# Nanobody variants against an ACT domain-containing protein

Target, an ACT domain-containing protein from the Terrabacteria group (possibly a single domain of it): MIRQLSVFVENQPGSIMRVTSALTEAQINIRAISSFDAPEFAILRLVVDKPEEAKDALTTKGFVVRLQDVISVELKDEQGSLNKMLKVLADNGNGINYIYSFVIRGEKAPVMVFHTDRFEEAESALQKAGIKMIEEKDL

Starting nanobody (VHH): QLQLVESGGGLVQAGGSMRLSCAASGFGEIFYMGWHRQAPGKQRELVAKITGVFTKYDDSVKGRFTISRDNTKNTVYLQMNSLKVEDTAVYYCAAIVFTDPGYETYWGQGTQVTVSS

Predicted structure:
Amino acid sequence: MIRQLSVFVENQPGSIMRVTSALTEAQINIRAISSFDAPEFAILRLVVDKPEEAKDALTTKGFVVRLQDVISVELKDEQGSLNKMLKVLADNGNGINYIYSFVIRGEKAPVMVFHTDRFEEAESALQKAGIKMIEEKDL
Amino acid sequence: QLQLVESGGGLVQAGGSMRLSCAASGFGEIFYMGWHRQAPGKQRELVAKITGVFTKYDDSVKGRFTISRDNTKNTVYLQMNSLKVEDTAVYYCAAIVFTDPGYETYWGQGTQVTVSS
């Protein structure tokens, strides 16, 4: 598993830039970003190279931020790889609360990031299916 | 038990001032606290909110209303100055809390503010 930032931001112009500016000032590299919009706010989800330092920097700036465990896997760059992963999770009875992707700099294959229930069972099922797990050292 | 309790409403003359309070109990970390209002026959609308250190106001109340938060009491306040008859409404406190993987919204029961001319 890797640790993701979840940052609650205002859903107005410049809100995401203020988060990324704070991370740039702290010399934190953003590997992936995804946002969820609600009527009065947004949840900004980030994968970064230094998650604890990122949390501290954002908290010091007055943001509300959490570190959350998520599963990250590398998919083979071939047709049906995502569906194979999703089938493994479905056959194991795991729900997906959210999912997004990024590419590690210098790599060709996409990396999937997702949140699910029963993380240990999900990780075990993916490993048994031969799916490559991504760890924080790989970011 | 998670509760939001508003207080401070009542009757006030136009041009007057009033301070609303909302005390949160039983909550962990709250990322959003705010005030909404609902006038008779209208939909509930945002008045003011505070998220972390950031505040936002509806244009109709800018310069007249001030939201503030006392983290030691887990309480949010709405200072309402230069009140207008159009500010007459039920004022609701809202809190949004972080859950894994998302959020949950809680509402108070509301407090009546009546502005007479």

The site spanned target strands bearing F8, F36, F41, R45, R66, Q68, N97, Y98 and H115, along with loops bearing the acidic E10 and E40 and the stretch from G62 to V64. The nanobody's CDR2 faced the loops, its CDR3 lay against the strands, and its CDR1 touched both. Numbering is sequential along each chain and follows no antibody scheme.

All structures and outcomes here were computed, not measured. Each mutant of the binder was compared with the reference, the best design up to that point.

## F54H/Y103F

Per the model, F54H/Y103F probably impaired recognition of the target, and the start remained the reference. Binder F54 in CDR2 had rested on target F63, and binder Y103 in CDR3 on target F36 and F41. The mutant could not be placed reliably, so its contacts offered no explanation, and neither mutation could be singled out.

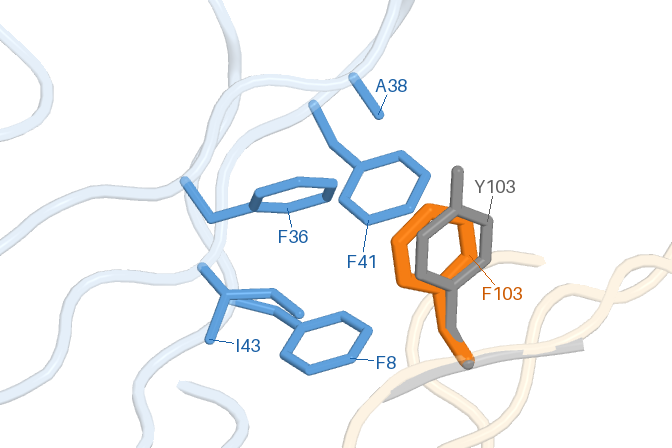
Y103F near target F8, F36, A38, F41 and I43, with the old side chain gray, the new one orange and target residues blue. The close-ups each come from a single predicted structure, whose polar contacts are dashed; only those that persist from model to model count as bonds in the text.

## P101A

P101A brought no real change in predicted binding and was not kept. The CDR3 proline had lain against target N97, Y98 and H115, with a backbone hydrogen bond to R45. Alanine retained only N97, and binder D100 lost its hydrogen bonds to target Q68 and H115. Gains elsewhere, including a hydrogen bond from binder Y32 to target E40, may have compensated.

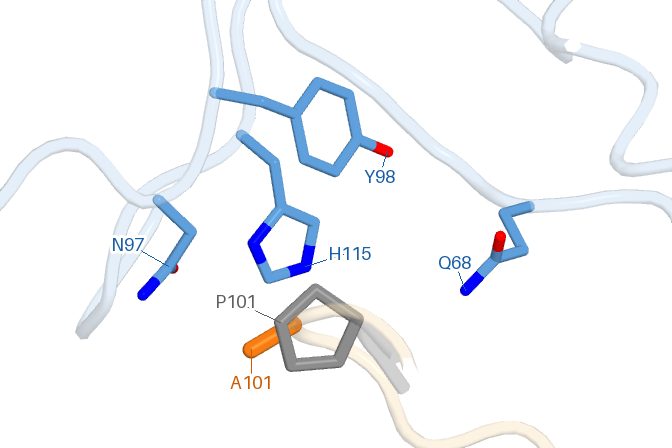
P101A beside target Q68, N97, Y98 and H115.

## T51R

Next to the reference, T51R was predicted to bind worse, and it was dropped. In CDR2, threonine's hydrogen bond to target E10 became a salt bridge, but binder V53 and F54 came away from target G62 and F63. Accommodating the long arginine may have cost more than the charge pairing returned.

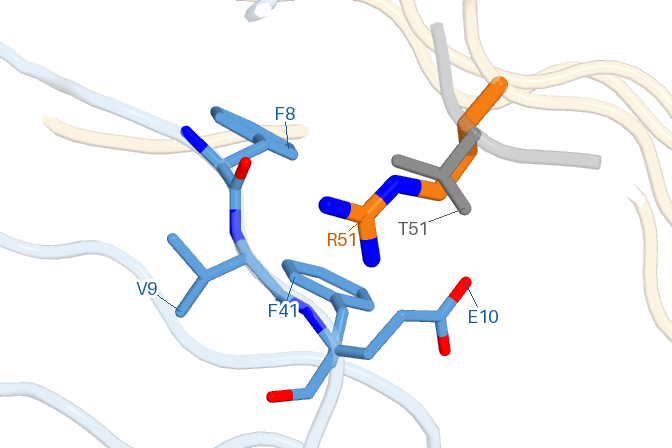
T51R with target F8, V9, E10 and F41.

## G52Q

With G52Q in place, the nanobody was expected to bind much as before, so the reference stood. Like glycine, glutamine at this CDR2 position only grazed target G62 and V64, and its amide found no partner on the target. Nearby, binder F54 traded target F63 for Q12.

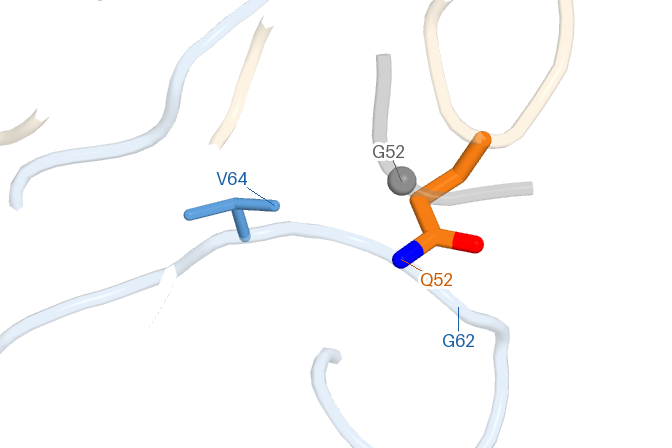
G52Q next to target G62 and V64.

## V53T

V53T was about neutral for modelled binding and was set aside. Valine in CDR2 had leaned on target G62 and shared a backbone-to-backbone hydrogen bond with it. Threonine, similar in size but polar, merely brushed target E10 and G62. A new backbone hydrogen bond from binder T99 to target Q68 may have offset the loss.

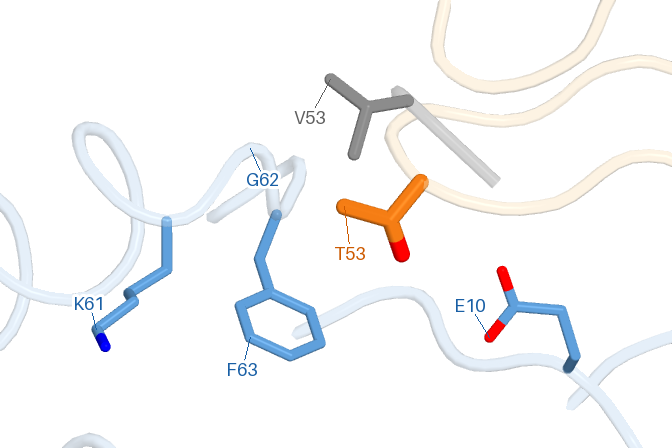
V53T among target E10, K61, G62 and F63.

## F98D

According to the model, F98D probably left recognition intact, and it was not carried forward. The CDR3 phenylalanine had covered target S6, F8, R66 and Q68. Aspartate met only R66 but formed a salt bridge with it, suggesting that charge pairing could stand in for the ring's broader packing.

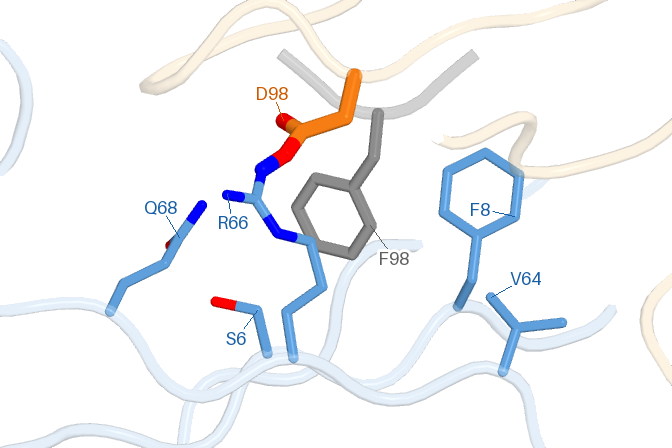
F98D with target S6, F8, V64, R66 and Q68.

## G52Y

G52Y made no appreciable difference to predicted binding, and the start was still the reference. Tyrosine settled against target G62, which glycine had scarcely reached. However, binder V53 and F54 lost their packing on target G62 and F63, and binder K49 lost its salt bridge to target E10. The added bulk seemed only to exchange one set of contacts for another.

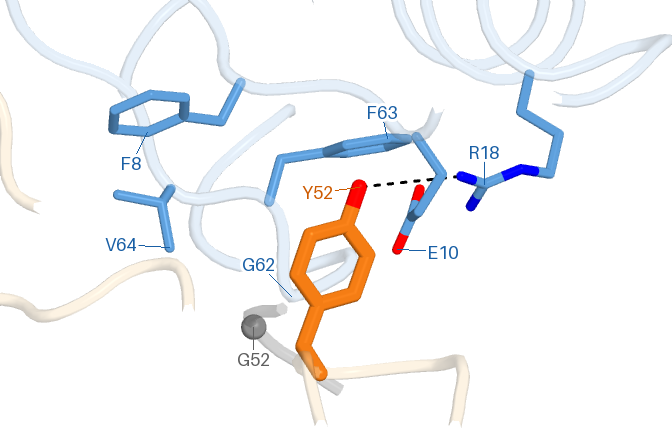
G52Y near target F8, E10, R18, G62, F63 and V64.

## G52N/F98P

Compared with the reference, G52N/F98P was predicted to bind better, and both mutations were carried forward. Asparagine in CDR2 made a hydrogen bond to the backbone of target G62, which glycine, glutamine and tyrosine had not done. Proline in CDR3 kept target F8 and R66 while giving up S6 and Q68. Binder T99 gained a backbone hydrogen bond to target Q68, although other contacts went, including the salt bridge from binder E29 to target R66.

The short amide may have had a suitable reach, and proline may have stiffened CDR3. Neither was tried alone, so the credit belonged to the pair.

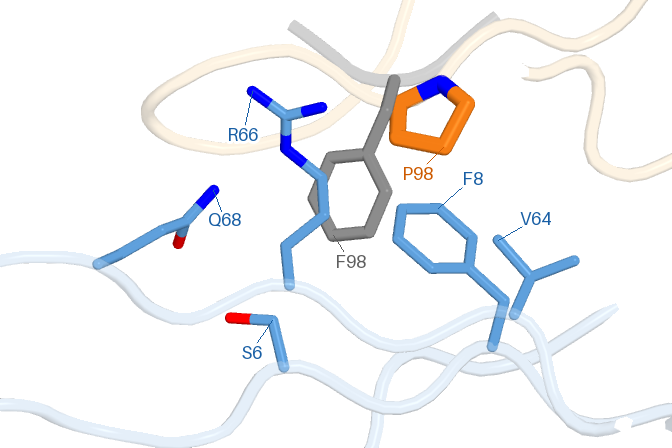
F98P beside target S6, F8, V64, R66 and Q68.

## P101A on the G52N/F98P background

With P101A added, the nanobody was expected to bind about as before, and proline stayed. Alanine again kept target N97 and lost R45, Y98 and H115. This time binder D100 gained a salt bridge to target R66 and a backbone hydrogen bond to Q68, suggesting that CDR3 could settle in more than one way.

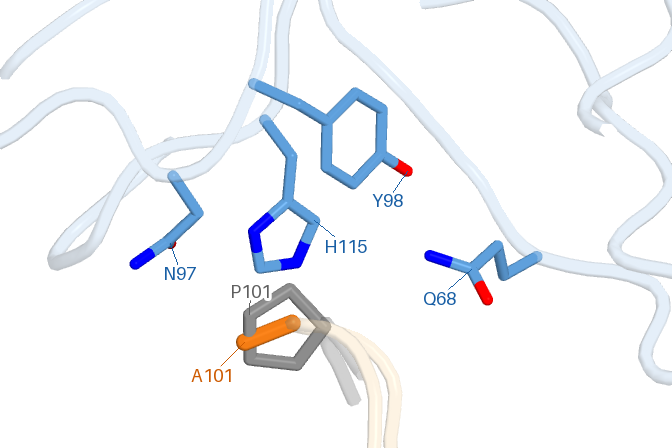
P101A with target Q68, N97, Y98 and H115.

## Y32W/I96D

Y32W/I96D was strongly unfavorable for modelled binding and was rejected. In CDR1, tyrosine had only skimmed target E40 and F41, whereas tryptophan pressed against E10 and F41. In CDR3, aspartate largely lost isoleucine's contact with target F41. A carboxylate beside that nonpolar ring was plausibly costly, but the bulkier tryptophan could also have contributed.

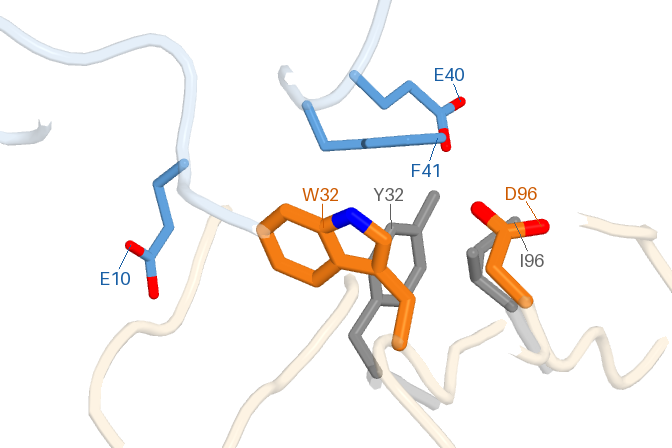
Y32W/I96D near target E10, E40 and F41.

## Y32Q

Per the model, Y32Q probably enhanced recognition, and it joined G52N/F98P in the reference. Glutamine replaced tyrosine's glancing contacts with a hydrogen bond to target E40, and binder Y103 gained packing against target F36. A flexible hydrogen-bond donor appeared to suit this acidic loop better than a loosely engaged ring.

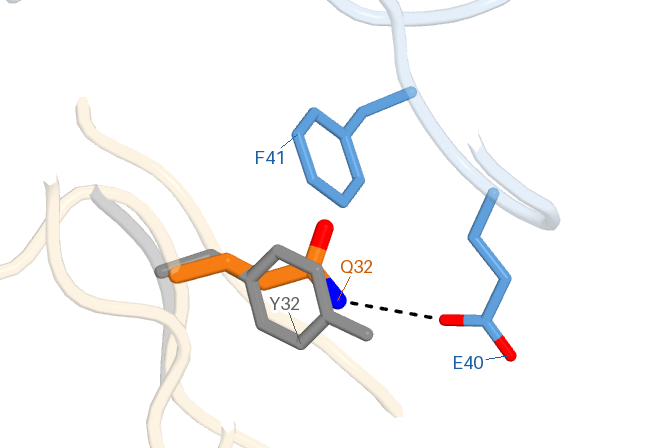
Y32Q beside target E40 and F41.

## F31N/T51N

F31N/T51N gave a far worse predicted binder and was discarded. The CDR1 phenylalanine had nestled among target F8, V9, F41 and V64, of which asparagine kept F8 and V64. In CDR2, binder N51 lost threonine's hydrogen bond to target E10 and made no lasting contact. Reduced hydrophobic packing, the missing bond or both could have caused the drop.

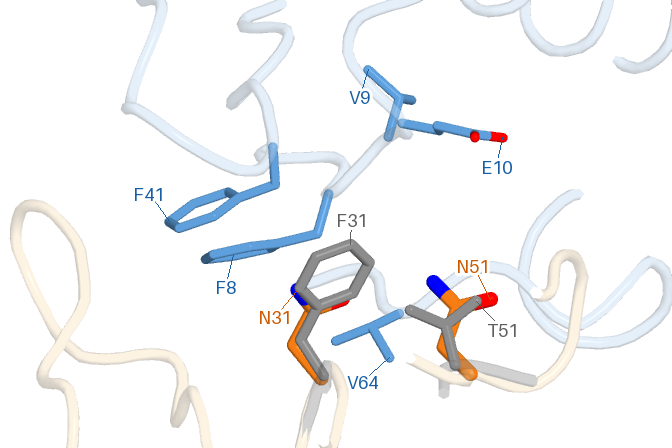
F31N/T51N with target F8, V9, E10, F41 and V64.

## I30L/Y103D

Against the reference, I30L/Y103D was predicted to bind worse and was not kept. Leucine in CDR1, like isoleucine, hardly met target V64. Binder Y103 had spread across target F8, F36, A38 and F41, while aspartate reached only F41. Binder K49 and T99 also lost hydrogen bonds. Replacing a ring with a charge on this hydrophobic patch seemed the likelier cause, though it was not tested separately.

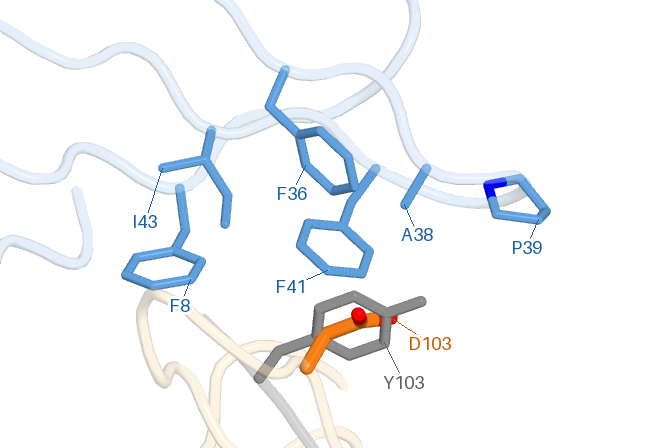
Y103D among target F8, F36, A38, P39, F41 and I43.

## K49R

Carrying K49R, the nanobody was expected to bind much as before, and lysine was retained. By now this CDR2 lysine made both a salt bridge with target E40 and a hydrogen bond to its backbone. Arginine preserved the hydrogen bond and lay against E40 without the salt bridge.

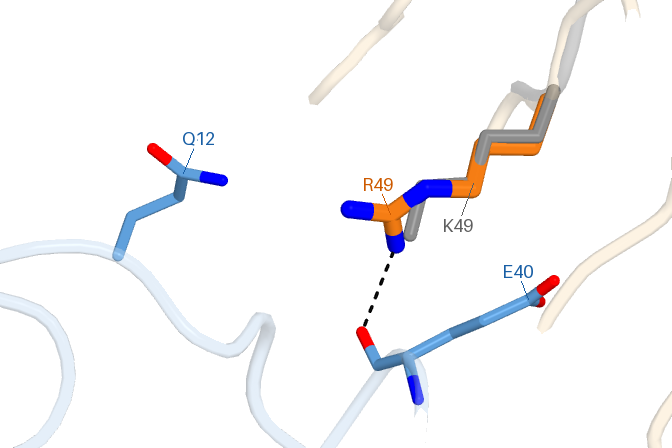
K49R next to target Q12 and E40.

## G102S

G102S had essentially no effect on computed binding and was left out. Glycine in CDR3 sat at the fringe of target F8, I43 and R45. Serine added only a faint touch on target F36, while binder D100 slipped off target Q68. There seemed to be room for a small side chain but little for it to gain.

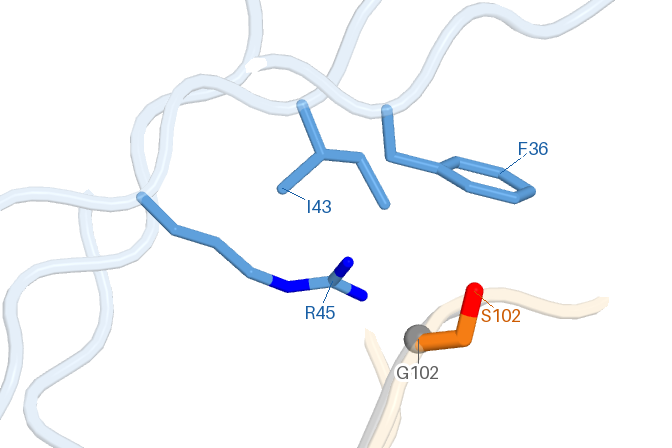
G102S near target F36, I43 and R45.

## K49N

In the model, K49N probably left recognition intact, and the reference was unchanged. Neutral asparagine still hydrogen-bonded to target E40, and binder L46 came into contact with that residue. Together with K49R, this suggested that donating a hydrogen bond mattered more here than carrying a positive charge.

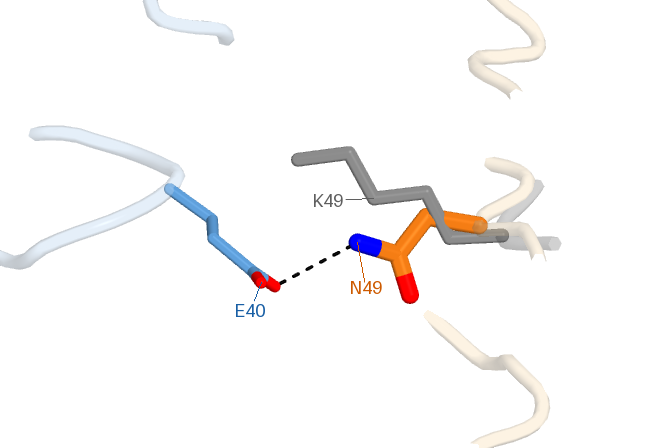
K49N beside target E40.

## V53L

V53L yielded a better predicted binder and became part of the reference. Valine in this background made only marginal contact with target E10, whereas leucine fitted against target G62 and F63. Its longer nonpolar side chain probably bridged a gap to that loop, a reach that threonine had not offered earlier.

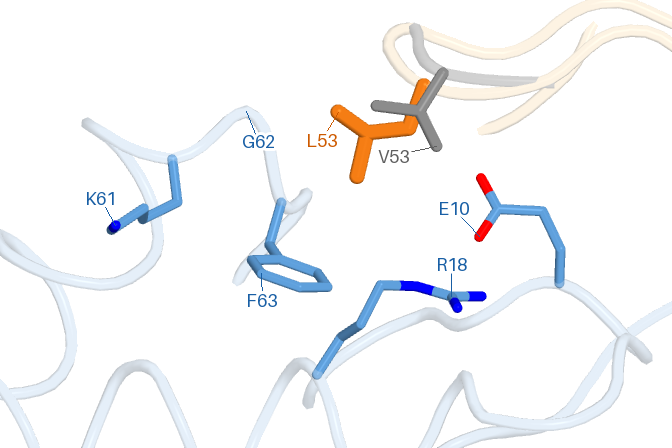
V53L with target E10, R18, K61, G62 and F63.

## F31R

Next to the reference, F31R was predicted to bind far worse and was rejected. Binder F31 had been surrounded by target F8, V9, E10, F41 and V64. The mutant had no dependable placement, so its contacts could not be read. A charged side chain presumably fitted poorly in this mostly nonpolar patch, consistent with the result for F31N/T51N.

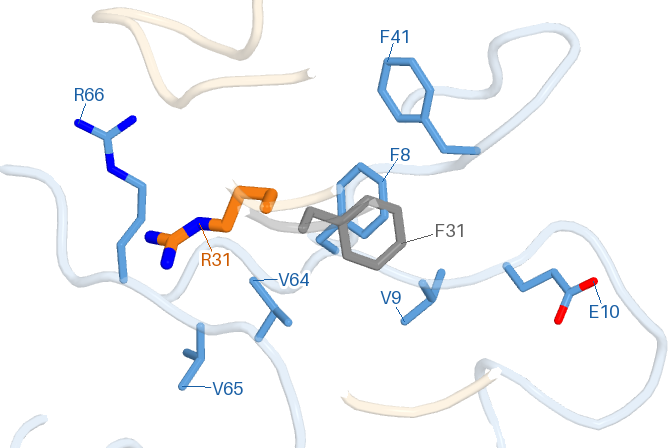
F31R among target F8, V9, E10, F41, V64, V65 and R66.

## Y32Q/G52N/V53L/F98P

The best design overall carried Y32Q/G52N/V53L/F98P. It was predicted to bind far better than the start, and its interface was modelled with confidence.

Final nanobody: QLQLVESGGGLVQAGGSMRLSCAASGFGEIFQMGWHRQAPGKQRELVAKITNLFTKYDDSVKGRFTISRDNTKNTVYLQMNSLKVEDTAVYYCAAIVPTDPGYETYWGQGTQVTVSS

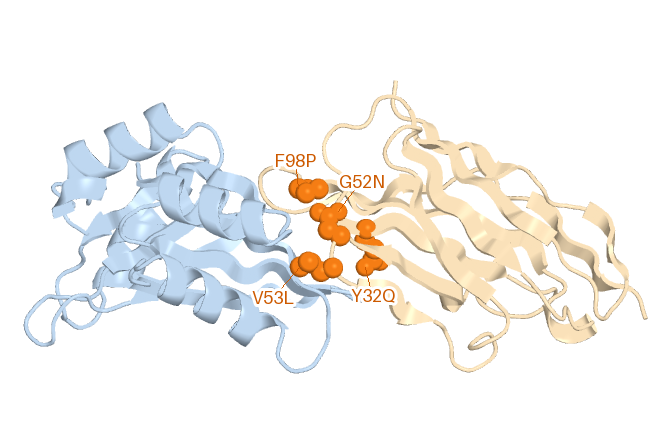
The final complex, with the target pale blue, the binder pale orange and the side chains of Y32Q/G52N/V53L/F98P as orange spheres.

## What this target wants from a binder

The predictions favored hydrophobic cover for the target's aromatic strand surface: binder F31 on target F8, F41 and V64, binder I96 on target F41, and binder Y103 across target F8, F36, A38 and F41. The evidence was strongest for F31, the only one of these mutated alone. At the edge, they favored leucine at binder position 53 to reach target G62 and F63.

Around that core, they favored hydrogen-bond donors: binder T51 for target E10, and binder Q32 for target E40, which binder K49 and framework H36 also engaged. Binder N52, bonded to the backbone of target G62, was favored together with P98. Binder position 49 accepted arginine or asparagine, 101 alanine and 102 serine, all without predicted gain.

The predictions argued against arginine at binder position 31, and at 51 despite its salt bridge. Less directly, the paired mutations warned against aspartate at 96 or 103, and against trading F31 and T51 for asparagines.